Side-chain changes in a nanobody against a nitrogen fixation protein

The target was a nitrogen fixation protein from Pseudomonadota, or possibly one domain of it: MKIGVTSQNLRTITGHASKARSFLMYEWTAEQAVQSVEPLELSMEMSIHAWDKRGDHPLLALDYLITGPCGKSFINQMKQYGVRVRTTDETDPLLAVQQLVAAVVPWAANPVRGA

The starting nanobody, numbered sequentially along its chain, was: EVQLVESGGGLVQAGGSLGLSCSASGLTISGYVMGWYRQAPGKQREFVARIRDSGRTVYADTVKGRFTISRDNAKNTVYLQMNSLKPEDTAVYYCSSFDIRGGSYWGQGTLVTVSS

A model of the two together, with the target as the first chain:
């Protein structure tokens, strides 16, 4: 399971996801739980707002995108691409990712449940 | 060297069915998002279907209910089953792969012609 977090400063969760270019990236597996991976940095032309929509986009590899407040049109657009957007008031990226995993991963498949 | 090779294209009557496959070499598709795009003559390339490493799928509205994408990670292959074909489905069909790191690979395409 692949999770991105909108983070313009690479430390906290930020908003404005359609124009954002910097994302913290995480992978969850039953064997290793949540692991941080290399952050994603997009060119200006590759923000979702500016993207020409002619091919694949690295954010479309995500199962979930966690972000600060964003518009409903962005949420619906990402859903059409198969990416589930979650908005949050949480500022800590790892905490938000762990809360998401606890909410969406089945009990039997989550070895770190209740951590 | 990464290669994606599509096969299964050909001529089919409207209302018929056709199965496409895409064999990958130089990469292991487990961990990648796999997809199909198509391009009709004189038109822009358009999205058809996508399947994640989780098995979760997304379809373009124009093919939903008629096309099925699937993957066999053991055979390093992705498939597109096309049913109830229409003349407007005529296009070159391209296999694609990518991951969260932004690496993107494309096949050279296979022609599907649907006659009325």
């Amino acid at each position: 399971m692949k999770i991105g977090v909108t983070s313009q400063n690479l430390r906290t969760i930020t908003g404005h996801a359609s124009k954002a270019r910097s994302f913290l990236m995480y992978e969850w597996t039953a064997e290793q739980a949540v692991q941080s991976v290399e952050p994603l940095e997009l060119s200006m032309e590759m923000s979702i707002h500016a993207w020409d929509k002619r091919g694949d986009h690295p954010l479309l590899a995500l199962d979930y995108l966690i972000t600060g407040p964003c518009g409903k049109s962005f949420i619906n657009q990402m859903k059409q691409y198969g990416v589930r957007v979650r908005t949050t008031d949480e500022t800590d990226p790892l905490l938000a990712v762990q809360q998401l995993v606890a909410a969406v991963v089945p009990w039997a498949a989550n070895p770190v449940r209740g951590a | 060297e990464v290669q994606l090779v599509e096969s299964g294209g050909g001529l089919v009557q409207a209302g018929g069915s056709l199965g496409l496959s895409c064999s990958a070499s130089g990469l292991t598709i487990s961990g990648y998002v796999m997809g199909w795009y198509r391009q009709a003559p004189g038109k822009q390339r358009e999205f058809v279907a996508r399947i994640r490493d989780s098995g979760r799928t997304v379809y373009a509205d124009t093919v939903k209910g008629r096309f099925t994408i699937s993957r066999d990670n053991a055979k390093n292959t992705v498939y597109l089953q096309m049913n109830s074909l229409k003349p407007e489905d005529t296009a070159v069909y391209y296999c694609s792969s990518f991951d969260i790191r932004g690496g993107s690979y494309w096949g050279q395409g296979t022609l599907v012609t649907v006659s009325s």

All structures and outcomes described here were predicted by computation, and none was measured.

The first mutant changed G to D at position 31, R to I at position 50 and R to Q at position 56. Predicted binding was far weaker than for the starting design, the initial baseline. Binder G31 had made a backbone hydrogen bond to target K2, and the arginines had formed salt bridges with target D56 and D63, respectively. No reliable pose remained, plausibly because these acids lost their partners.

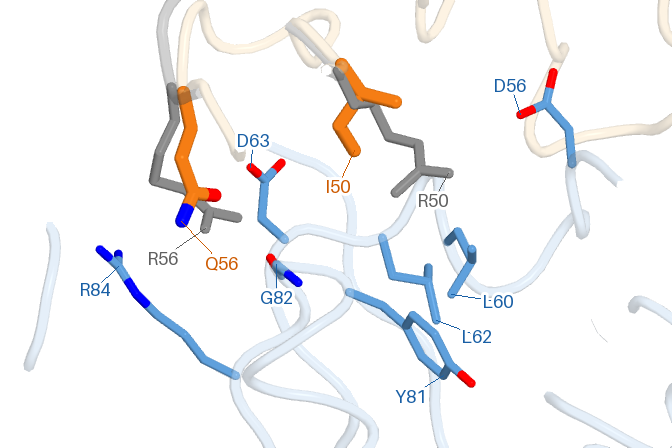
R to Q at position 56 and R to I at position 50 are laid onto the earlier pose near target D56 and D63, with old side chains gray, new ones orange and target residues blue. These views use one predicted model apiece and draw its polar contacts as dashes; the discussion ignores those that don't recur across predictions.

Changing F to Y at position 98, I to M at position 100 and G to S at position 102 was predicted to diminish binding greatly. In the binder's CDR3 loop, F98 had rested against target D56, H57, L60 and A61, and I100 against target K2, M25 and A61. The mutant could not be placed confidently, and no single change could be blamed.

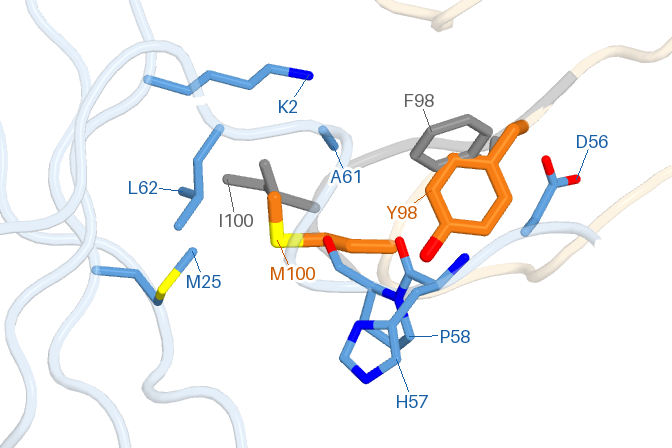
I to M at position 100 and F to Y at position 98 are shown near target M25, H57 and A61.

With R to A at position 52, predicted affinity was higher, and this mutant became the baseline. The CDR2 arginine had hydrogen-bonded to the backbone of target L60, L62 and G82, whereas alanine only grazed target D63. Binder R56 also lost its bond to target G82. These losses did not explain the gain.

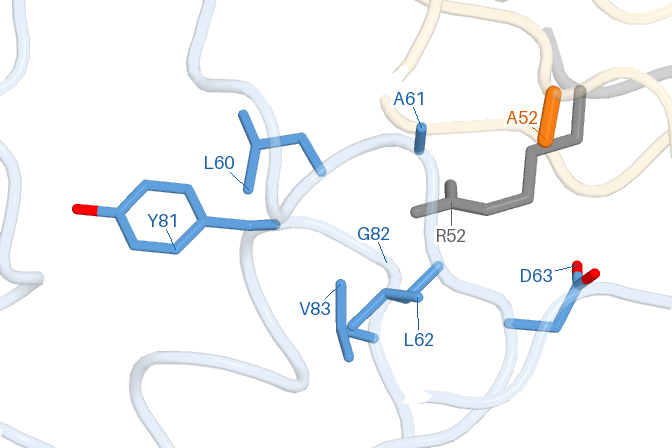
R to A at position 52 is shown near target L60, L62 and G82.

S to N at position 54 made predicted binding much weaker. This CDR2 serine had hydrogen-bonded to target D63. The longer amide may not have fitted where the hydroxyl did, but there was no dependable pose to inspect.

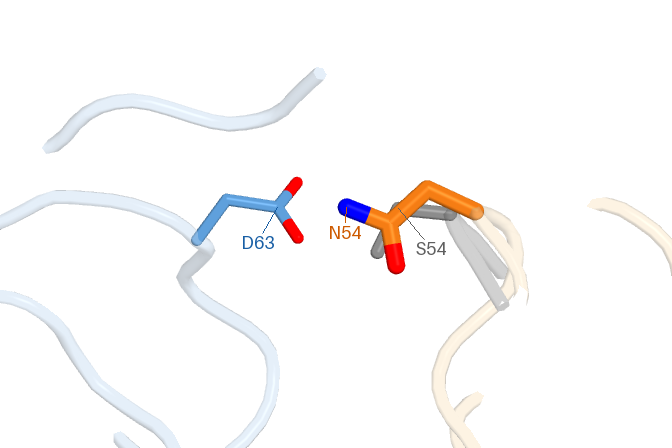
S to N at position 54 is laid onto the earlier pose beside target D63.

The next mutant, I to A at position 100, had far lower predicted affinity. Isoleucine had covered a nonpolar patch formed by target M25, L40, P58, A61 and L62. With only a methyl group there, placement became uncertain, suggesting that this baseline relied on that packing.

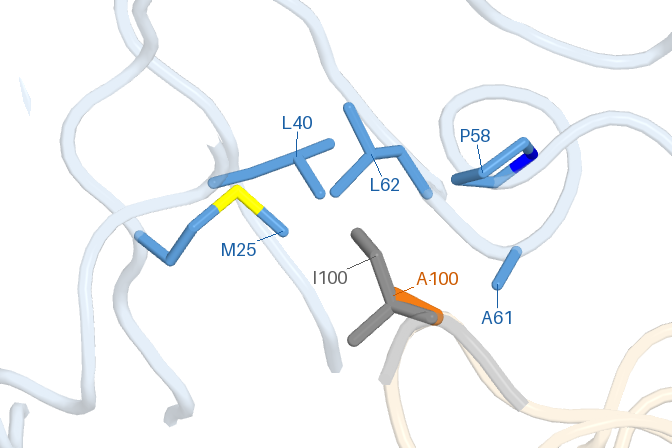
I to A at position 100 is shown against target M25, L40 and P58.

Pairing I to A at position 100 with G to E at position 103 gave weaker predicted binding than the baseline. Alanine merely brushed the nonpolar patch, and binder R101 lost its contacts with target E38 and P39, although binder R56 regained its bond to target G82. The glutamate apparently softened the cost of alanine without making any lasting target contact.

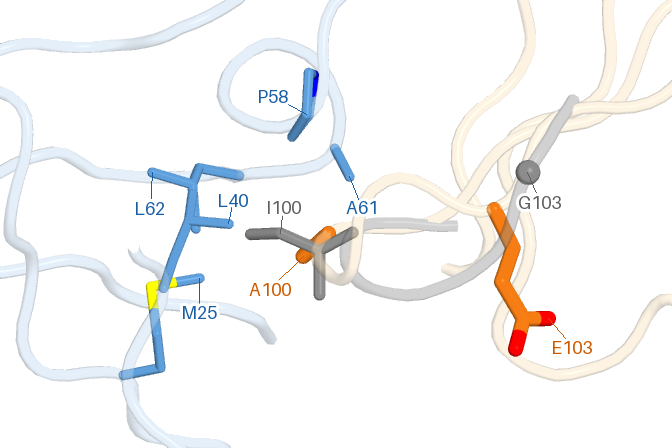
I to A at position 100 and G to E at position 103 are shown with target M25, P58 and A61.

R to A at position 101 was predicted to diminish binding sharply. This CDR3 arginine had lain against target E38 and hydrogen-bonded to the backbone of E38 and P39. An alanine side chain offered neither reach nor donors, which may explain why no convincing pose emerged.

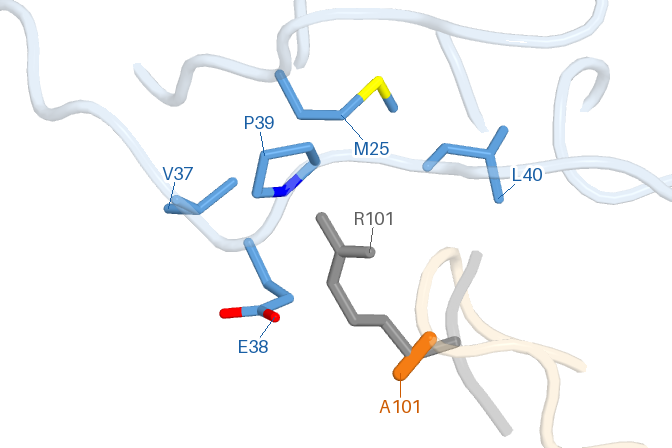
R to A at position 101 is shown beside target E38 and P39.

A mutant combining S to G at position 54, F to I at position 98 and I to F at position 100 had much lower predicted affinity. It removed the hydroxyl bonded to target D63 and swapped two CDR3 packing residues. Its placement was unresolved, so keeping those two positions hydrophobic was evidently not enough.

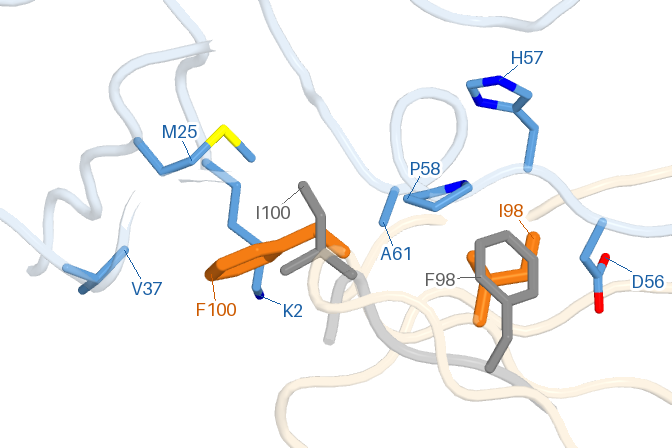
I to F at position 100 and F to I at position 98 are shown near target M25, H57 and A61.

D to T at position 53 left predicted affinity about the same. The CDR2 aspartate had no steady partner, while threonine leaned against target K2. The added contact brought no clear benefit, and the change was not kept.

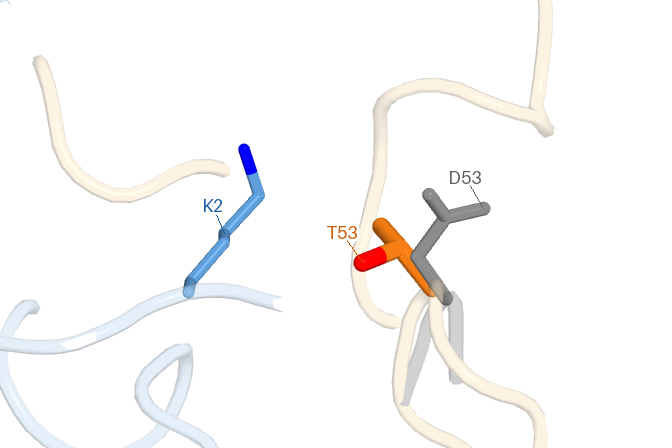
D to T at position 53 is shown beside target K2.

Together, A to K at position 52 and D to N at position 99 were predicted to boost binding, and both entered the baseline. Lysine reached the backbone of target L62 and G82, where carbonyls can accept hydrogen bonds from its amine. Binder N99 only skimmed target P58. Elsewhere, binder F98 and W106 gained packing against target P58 and G55, respectively, while binder S54 lost its bond to target D63. Either change could have driven the gain.

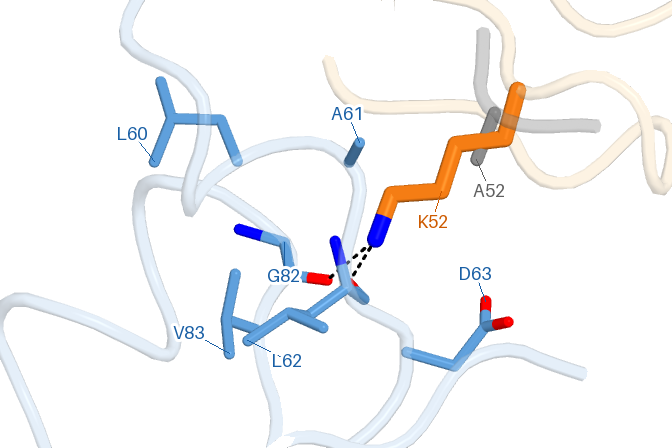
A to K at position 52 is shown near target L62, D63 and G82.

After changes of K to L at position 52, S to N at position 97 and N to I at position 99, predicted binding was far weaker. Leucine could not supply lysine's hydrogen bonds, and the two CDR3 residues had only lightly touched target D56 and P58. With no trustworthy pose, and with alanine previously tolerated at position 52, the cause remained unclear.

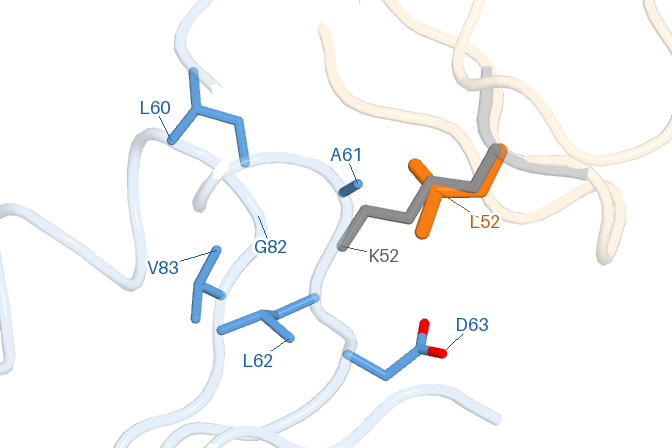
K to L at position 52 is laid onto the earlier pose near target L62 and G82.

R to L at position 50 with F to L at position 98 lowered predicted affinity. Binder L50 packed against target Y81, but lost arginine's bond to that residue's backbone and its salt bridge to target D56. Binder L98 still met target L60 and A61, but no longer D56, H57 or P58. New contacts from binder F47 and K52 apparently could not offset the reduced hold around target D56.

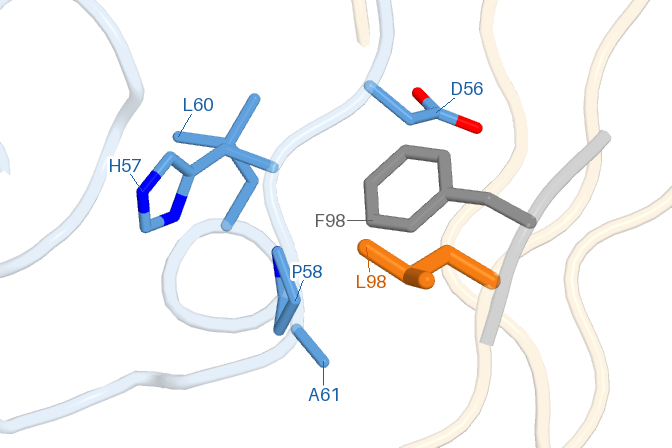
F to L at position 98 is shown with target D56, H57, L60 and A61.

Changing R to Y at position 56, S to Y at position 96 and I to L at position 100 gave much weaker predicted binding. Binder R56 had paired with target D63, S96 had hydrogen-bonded to target D56, and I100 had occupied the nonpolar patch. Crowding by tyrosine at position 96 was one possibility, though the mutant yielded no reliable arrangement.

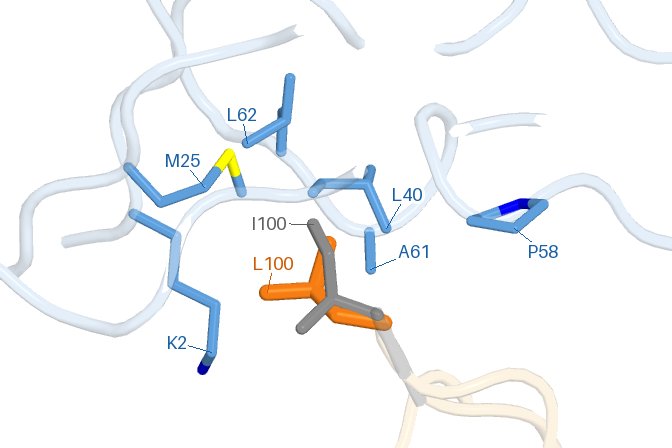
I to L at position 100 is shown near target M25, P58 and L62.

The combination of V to L at position 58, I to A at position 100 and G to E at position 103 had higher predicted affinity and became the baseline. In CDR2, L58 retained packing against target Y81 but not G82. Binder A100 scarcely met the nonpolar patch, R56 lost its salt bridge to target D63, and R101 left target E38. The contacts did not account for the gain. The two CDR3 changes had been unfavorable earlier, so their effect presumably depended on binder L58, K52 or N99.

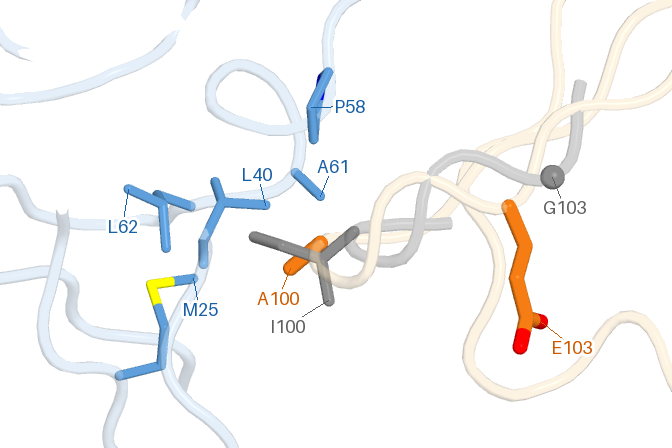
I to A at position 100 and G to E at position 103 are shown with target M25, L40 and A61.

F to P at position 98 was predicted to diminish binding severely, leaving no credible pose. Proline removed the aromatic ring that had spanned target D56, H57, L60 and A61, and may also have distorted CDR3.

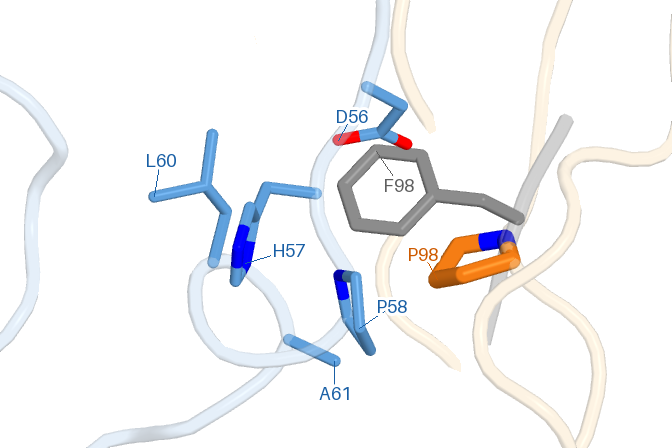
F to P at position 98 is shown near target D56, H57 and L60.

For K to Y at position 52, R to A at position 56 and F to N at position 98, predicted affinity was far lower. Binder K52 had by now added a salt bridge with target D63 to its backbone bonds, while binder R56 merely sat near the like-charged target R84. Loss of the lysine or the phenyl ring seemed the likelier cause, but the mutant's placement was uncertain.

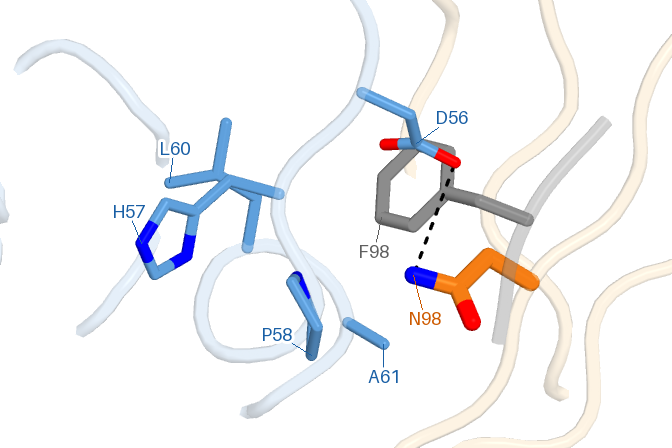
F to N at position 98 is shown near target H57, L60 and A61.

A to P at position 100 with G to M at position 102 made predicted binding much weaker. Proline packed against target M25 and A61, while methionine found no stable partner. Binder K52 lost its salt bridge to target D63, and binder D53 approached that same acid. These shifts, or strain in CDR3, may have outweighed new bonds from binder D53 to target K2 and binder S54 to target D63.

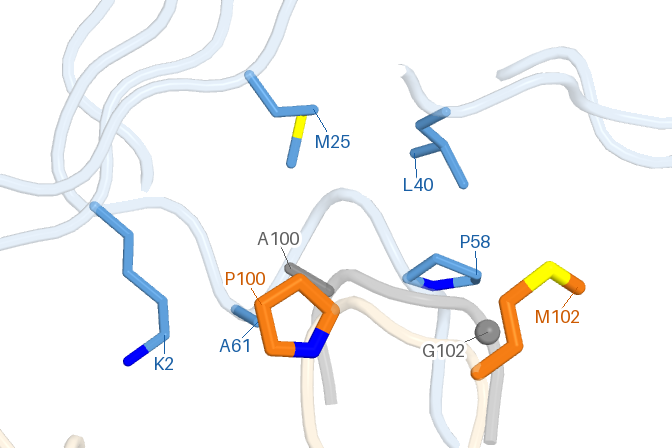
A to P at position 100 and G to M at position 102 are shown with target M25, P58 and A61.

A mutant carrying F to Y at position 98 and A to G at position 100 had far lower predicted affinity and no dependable pose. Tyrosine added a hydroxyl to the ring lying against target L60 and A61, and glycine removed alanine's light contact with the nonpolar patch. A poorly accommodated hydroxyl or a looser loop could have been responsible.

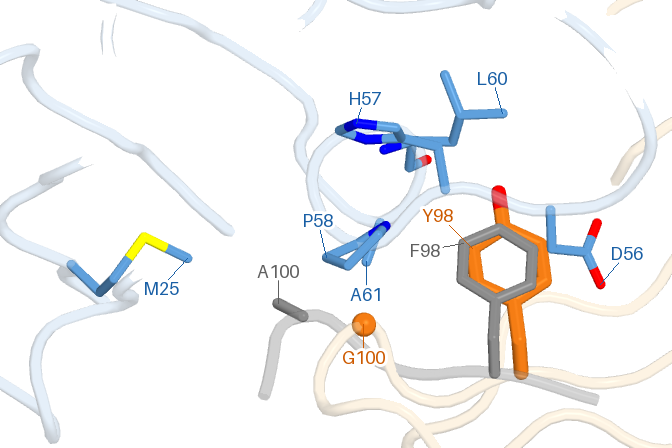
F to Y at position 98 and A to G at position 100 are shown near target M25, H57 and A61.

The best design thus carried R to K at position 52, V to L at position 58, D to N at position 99, I to A at position 100 and G to E at position 103. Its predicted binding was far stronger than that of the start, and its interface was modelled with confidence.

Its sequence was: EVQLVESGGGLVQAGGSLGLSCSASGLTISGYVMGWYRQAPGKQREFVARIKDSGRTLYADTVKGRFTISRDNAKNTVYLQMNSLKPEDTAVYYCSSFNARGESYWGQGTLVTVSS

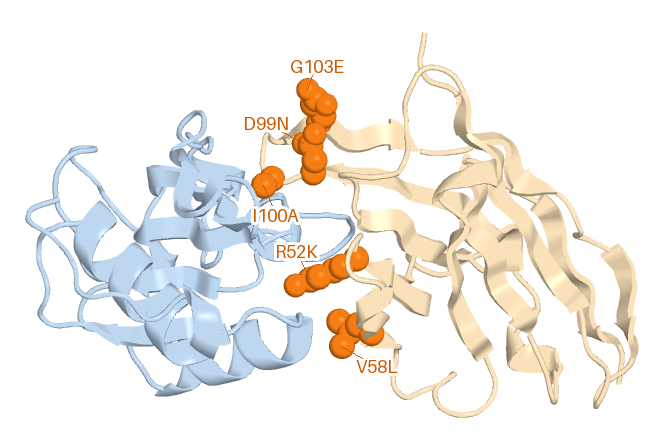
The final complex is shown with the target pale blue, the binder pale orange and side chains that differ from the start as orange spheres.

Overall, the predictions favored a binder that surrounded target D56 with polar partners: a positive R50 and the hydroxyls of Y37 and S96. They favored phenylalanine at binder position 98, spread over target D56, H57, L60 and A61, and lysine at position 52, reaching target D63 and the backbone of L62 and G82. Nonpolar binder residues V33, L58 and W106 added packing against target A61, Y81 and G55, respectively, although binder V33, Y37 and W106 were never varied. Position 100 accepted isoleucine or, in a suitable background, alanine. The predictions argued against asparagine at position 54, alanine at position 101 and any tested replacement of binder F98 or R50, though most of those replacements came alongside other changes.